# Substitutions in a minibinder against a tetratricopeptide repeat protein

The target was a tetratricopeptide repeat protein from Microcoleaceae.

Target sequence: MNSERQQAYLNLINQLLNSPSGEEAEVLKTHPELLDDGLVVAMLEEADNLREQGKLNNANRLKDFARLLGKVDGDFLAGITLKAEANRLLKQGIQHHKLSQFREALQSWEQALTIYREIGYRQGEANSLGSLGIAYQSLGQFQKAIEFYEQSLEI

Starting binder: QDEEEDDEDEDSAEKQAQMKKMIYLLRRMIAKNFELLAELLQEELDDDDPDGDDEDESLDFDLEFLFEQNDEFLQMIKPYERELAAAA

In silico complex, binder last:
């Protein structure tokens, strides 16, 4: 990520948080070159940071504004949310696998694969296919594991 | 009465071929993941703040996942290598 552009996003976010409620659109109009998907991502990340600092009012306000700003690009925001859920499912499958809960790992990784395919995230698809290979290998289904590894490598 | 016929030899040869194929694929998966790790680390170096404290959580997830998956692949290869070496 470009550090200069990231700082510009944070400066705008601070300006928004210091503005009176209902005047955020006027602040955004002064920086039309920053009104892109990167700004929405930066708002959501800063909202998470503010929540961790206990600044819940600012965190909620910024999250609400990121949602409103992204209304026209709802597919992009849905993609970010779905990617995060698929990433969570990958981690969940790893935990199941570490506990020798191989069928549960399989289920988690199948769900992650479905989501990554839906949003078109090819690296997540490849990661899930490799994990499915691991699950089937642990279940003793070696030919199926081979097929999933081959599918992952084709991506 | 003669359960010692050589079904094991055919099954053993097919099993060894499957293990060799598995090792081959796992090594390719490891190599692919290292290549991806190198690309992701190069992207981090191209950031003007490479040691910055504001990390992209998606990038951190990808790095951790790929390292951990490669460790699992390496552990899965070891038993096959031992069994193939013992059969040689």
């Amino acid at each position: 990520m470009n550090s200069e552009r990231q700082q510009a996003y944070l400066n705008l976010i601070n300006q928004l948080l210091n503005s009176p409620s209902g005047e955020e659109a006027e602040v955004l109009k002064t920086h039309p070159e920053l009104l892109d998907d990167g700004l929405v991502v930066a708002m959501l990340e800063e909202a998470d940071n503010l929540r961790e600092q206990g600044k819940l009012n600012n965190a909620n306000r910024l999250k609400d504004f990121a949602r409103l700003l992204g209304k026209v690009d709802g597919d992009f925001l849905a993609g970010i949310t779905l990617k995060a859920e698929a990433n969570r499912l990958l981690k969940q499958g790893i935990q199941h696998h570490k506990l020798s809960q191989f069928r549960e790992a399989l289920q988690s990784w199948e769900q992650a694969l479905t989501i990554y395919r839906e949003i078109g995230y090819r690296q997540g698809e490849a990661n899930s296919l490799g994990s499915l290979g691991i699950a089937y290998q642990s279940l003793g289904q070696f030919q199926k594991a081979i097929e999933f590894y081959e599918q992952s490598l084709e991506i | 009465q003669d359960e010692e016929e050589d079904d094991e030899d055919e099954d053993s040869a097919e099993k060894q071929a499957q293990m060799k194929k598995m090792i081959y694929l796992l090594r390719r998966m490891i190599a692919k993941n290292f290549e991806l790790l190198a690309e992701l680390l190069q992207e981090e170096l191209d950031d003007d703040d490479p040691d910055g404290d504001d990390e992209d959580e998606s990038l951190d997830f990808d790095l951790e996942f790929l390292f951990e998956q490669n460790d699992e692949f390496l552990q899965m290869i070891k038993p096959y290598e031992r069994e193939l070496a013992a059969a040689a």

All structures and outcomes here were computed predictions, untested by experiment.

## Helix 1 and the target's C-terminal end

The first design made K32I and D49V in the starting binder, which served as the parent until a design improved on it. Binder K32 had hydrogen-bonded to the backbone of target S152 and rested against L153, while D49, in a loop, had no lasting contact. Predicted binding was far weaker. I32 only grazed L153 and V49 stayed unengaged, so the lost hydrogen bond was the likeliest cause.

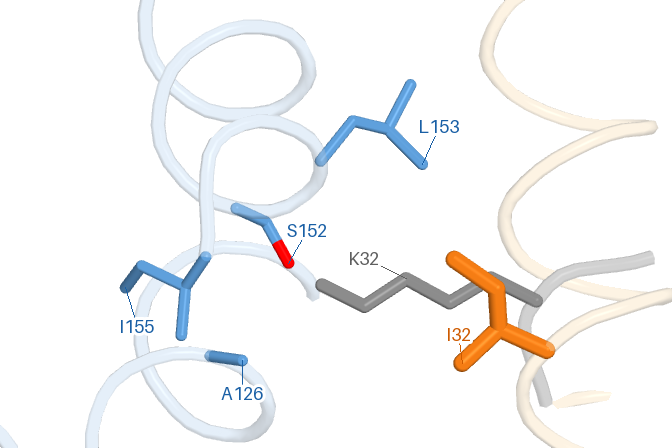
K32I near target S152 and L153, with the old side chain gray, the new one orange and target residues blue. Each close-up shows one of several predicted models, with close polar atoms joined by dashes; the discussion ignores those that don't recur across predictions.

Next came L26F, where leucine lay against target Y149, and L66I on helix 2, where it brushed target N127. This design was predicted to bind much more weakly. F26 still met Y149, but I66 had no steady contact, and binder K21 and M22 lost packing against target I146, Q137 and F142. The larger ring may have displaced helix 1.

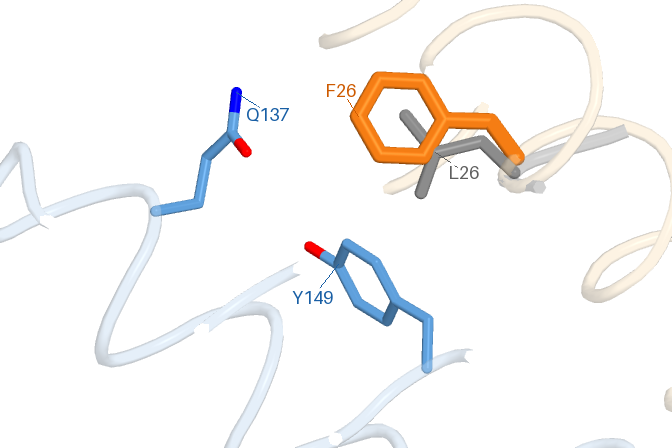
L26F beside target Q137 and Y149.

L25F, K32R, F61Y and Q69E spanned both helices. On the target, L25 had touched I146, Y149 and E150; K32 had held S152; F61 had covered N87, L90 and K91; and Q69 had hydrogen-bonded to S131 and the N127 backbone. The result was far weaker predicted binding. F25 and R32 kept their partners, but Y61 retained only K91, E69 traded its hydrogen bonds for contact with I134, and binder K21 lost its salt bridge to target E150. The helix 2 substitutions looked most suspect, though neither was isolated.

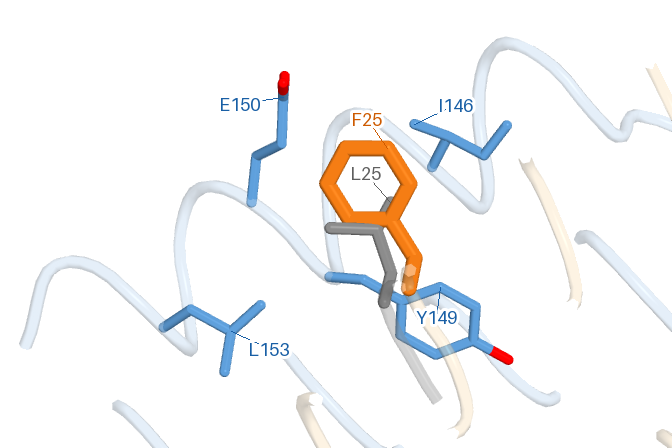
L25F among target I146, Y149, E150 and L153.

## Helix 2 against target L90 and N127

F61M and F65W replaced the rings lying on target N87, L90 and K91 and on L90, I94 and N127, respectively. The pair was predicted to bind far more weakly than the parent. W65 kept its contacts and added target S131, but M61 had no stable partner, and binder M76 left target I134. The flexible methionine probably could not replace the flat ring at 61.

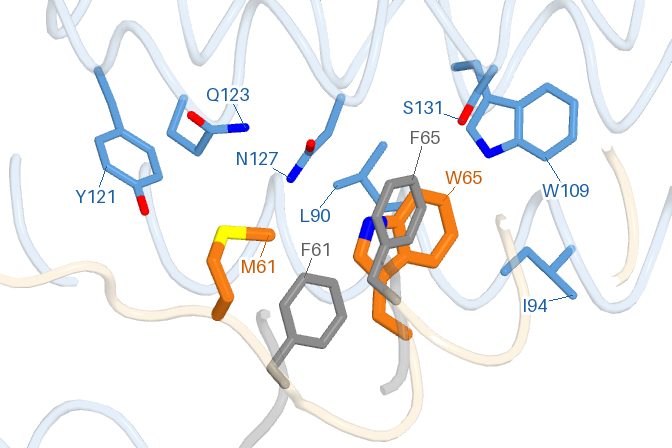
F65W and F61M with target L90, I94, N127 and S131.

Another design combined F61V, at that same N87–K91 patch, with E68D, where glutamate formed a salt bridge to target K98. Predicted binding was weaker. V61 scarcely reached K91 and D68 scarcely reached K98, suggesting that the side chains were too short in this combination.

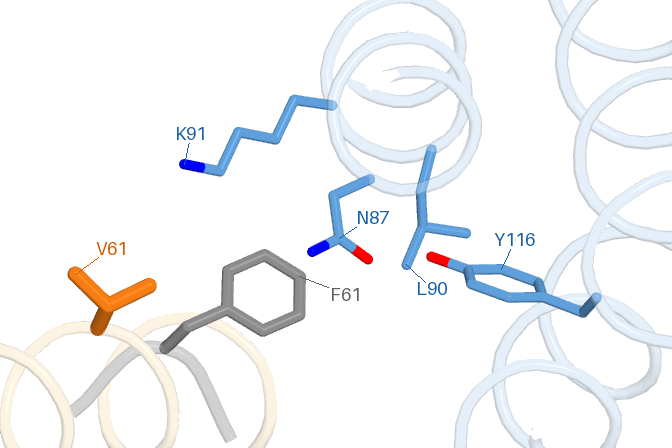
F61V facing target N87, L90 and K91.

L36F, F61L, F65H and E72P altered residues resting on target Q123, the L90 patch (both rings) and I134. Much weaker binding was predicted. The binder shifted, L61 and H65 lost steady contact, F36 and P72 merely skimmed the target, and the hydrogen bonds from binder K32 and Q69 disappeared. Proline may have distorted helix 2, compounding the loss of the phenylalanines.

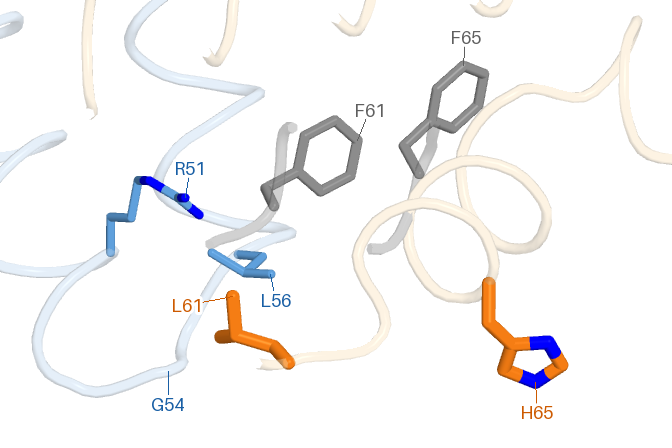
F61L and F65H with target R51, G54 and L56, the old binder overlaid on the new pose.

L36Y, D62E, E68D and Q69M followed. Their predecessors had, in order, touched target Q123, brushed Y121, paired with K98 and hydrogen-bonded to N127 and S131. Predicted binding was about the same, and the parent stayed. Y36 and D68 kept their partners, E62 hydrogen-bonded to Y121, and M69 lay against target G130. The Q69 hydrogen bonds thus seemed replaceable, perhaps because the new contacts compensated.

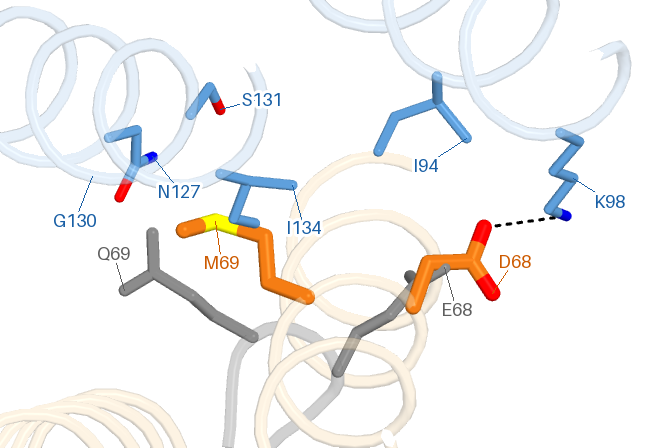
Q69M and E68D near target K98, N127, G130 and S131.

## Around target S152 and Q123

K32N and F73V shortened the lysine that held target S152 and L153 and the helix 2 ring that met target I134 and Y149. The design was predicted to bind far more weakly. N32 and V73 made only glancing contacts, and binder Q69 lost its hydrogen bonds. Lost reach and bulk probably outweighed gains elsewhere, including a hydrogen bond from binder E72 to target H97.

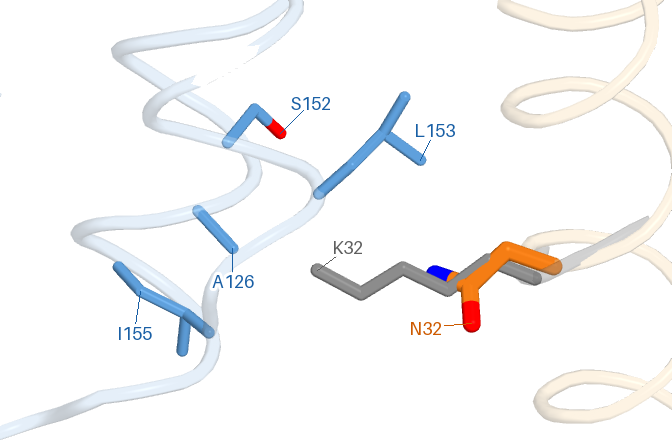
K32N beside target S152, L153 and I155.

L36I changed the leucine on target Q123, and D47L a loop residue without a steady partner. Predicted binding was essentially unchanged, and neither was kept. I36 still met Q123 and L47 remained free, consistent with tolerant positions.

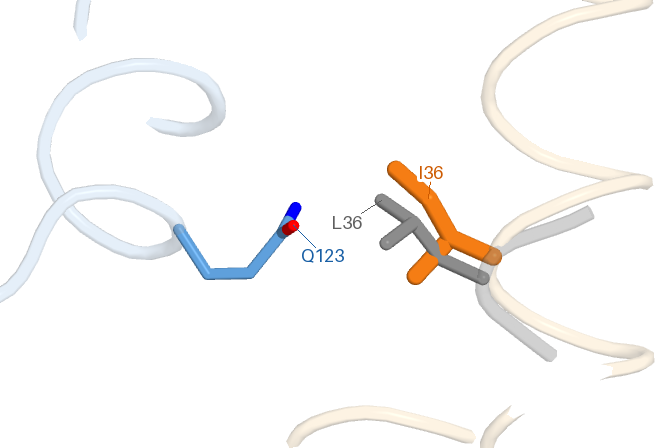
L36I next to target Q123.

M29D, where methionine nestled against target S152 and L153, came with D47Y at the free loop position. This gave weaker predicted binding. D29 kept L153 and hydrogen-bonded to S152, Y47 found no partner, and binder F73 exchanged target Y149 for G130. Partly burying a charge may have cost more than the hydrogen bond returned.

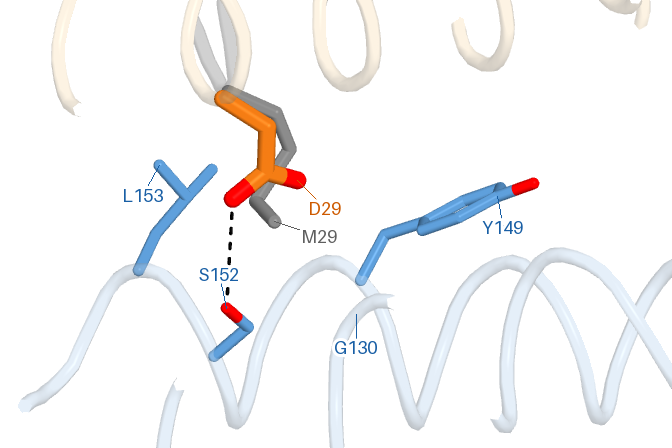
M29D among target G130, Y149, S152 and L153.

## The patch from target Q137 to E150

K21I and M22L changed neighbours on helix 1. K21 had touched target I146 and formed a salt bridge with E150, and M22 had contacted target Q137, F142, I146 and Y149. Predicted binding hardly moved, so the parent remained. The salt bridge was gone but the packing survived, suggesting that nonpolar contact mattered more here.

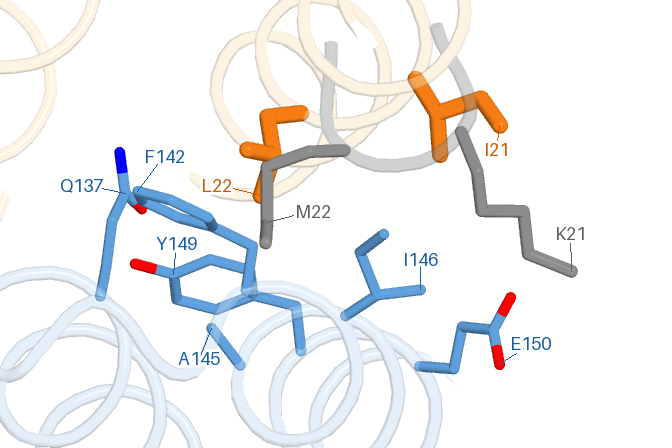
M22L and K21I against target Q137, F142, I146, Y149 and E150.

M22L, on that same patch, was then paired with M76L, where the helix 2 methionine touched target I134 and Q137. The design was predicted to bind more tightly and became the parent. L76 kept its partners, while L22 lost Q137 and binder L36 loosened from target Q123. Binder E64 gained a salt bridge to target K91, and binder E72 a hydrogen bond to target H97. The less flexible leucines may have seated the helices better, but neither was tested alone.

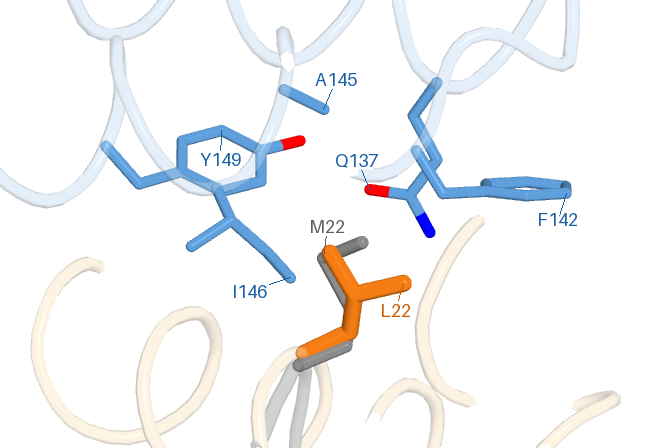
M22L with target Q137, F142, I146 and Y149.

This parent received K15R, K21R, L26E and P50D. K21 had engaged target I146 and E150, L26 had leaned on target Y149, and K15 and P50 lacked steady contacts. Predicted binding was stronger, and all four were carried forward. E26 stayed against Y149 while hydrogen-bonding to it and to target Q137, and binder L22 regained Q137. R21 preserved the lysine's contacts, and R15 and D50 stayed unengaged. Glutamate's pairing with the tyrosine hydroxyl and glutamine amide was a plausible contributor, although its effect was not separated from the others.

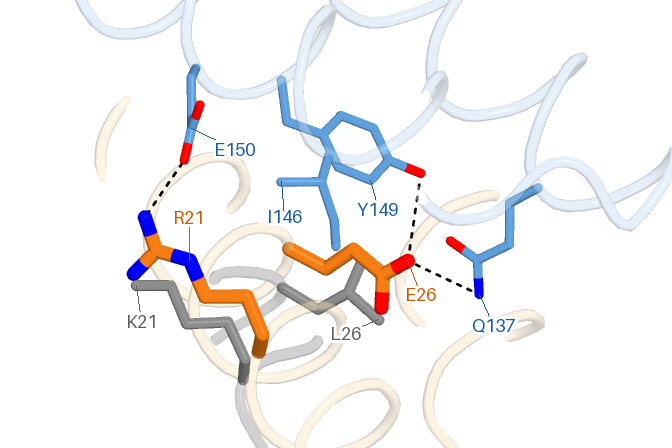
K21R and L26E with target Q137, I146, Y149 and E150, the old binder overlaid on the new pose.

## Helix 2 along target K91 and I134

F65M replaced the ring on target L90, I94 and N127, and Y80F a tyrosine that now only grazed target Q137 and F142. The design was predicted to bind about as tightly as the parent and was not adopted. M65 swapped N127 for target K91, F80 settled against Q137 and F142, and binder E72 lost its bond to target H97. Gains and losses may have cancelled.

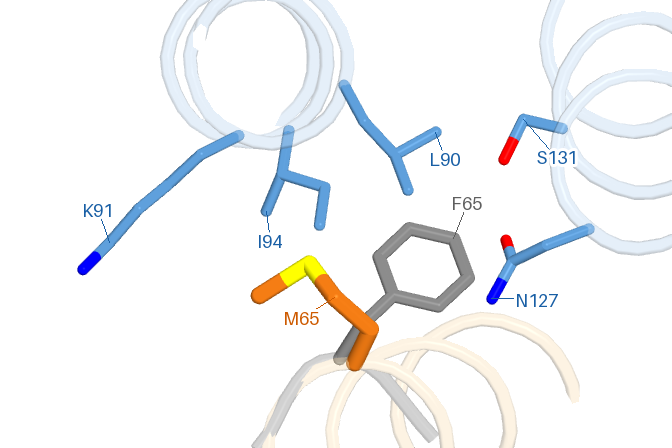
F65M near target L90, K91, I94 and N127.

L36K, E64I, F65L and F73M altered, respectively, a faint contact with target Q123, the K91 salt bridge, the packing on L90, I94 and N127, and that on I134 and Y149. Predicted binding was weaker. The binder shifted, K36 and I64 had no steady partners, and M73 lost Y149, although L65 kept its contacts. Losing the salt bridge and the ring at 73 was a likely explanation.

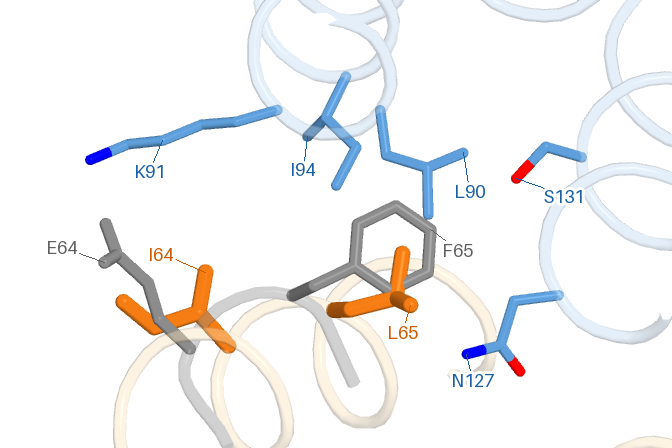
F65L and E64I beside target L90, K91, I94 and N127.

## The interface as a whole

The best design overall carried K15R, K21R, M22L, L26E, P50D and M76L. It was predicted to bind more tightly than the starting binder, with a confidently modelled interface.

Its sequence: QDEEEDDEDEDSAERQAQMKRLIYLERRMIAKNFELLAELLQEELDDDDDDGDDEDESLDFDLEFLFEQNDEFLQLIKPYERELAAAA

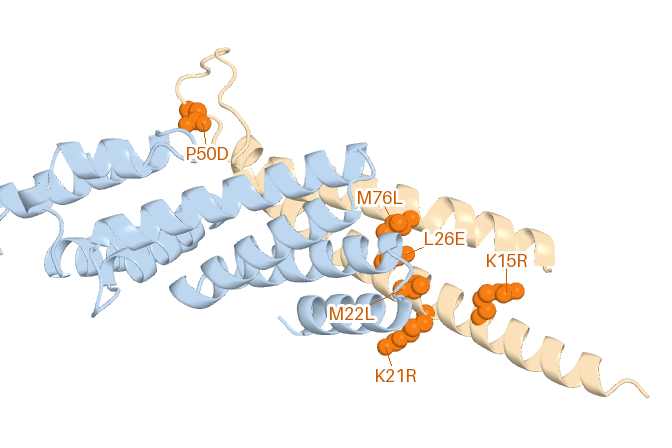
The final complex, with the target pale blue, the binder pale orange and side chains that differ from the start as orange spheres.

The predictions favored nonpolar packing from both binder helices. L22, L25 and M29 covered the target from F142 to L153, F61 and F65 covered the L90 region, and F73 and L76 met I134. Every design that replaced F61 or F73 fared worse, though always alongside other substitutions, whereas position 65 accepted methionine in one combination.

Around this core, the predictions favored long polar binder side chains: K32 to the backbone of target S152, E26 to Q137 and Y149, E64 and E68 to K91 and K98, and E72 to H97. Binder positions 21, 36 and 69 allowed some variation. The predictions argued against shortening 32, 61 or 73, and against combinations placing aspartate at 29, phenylalanine at 26 or proline within helix 2.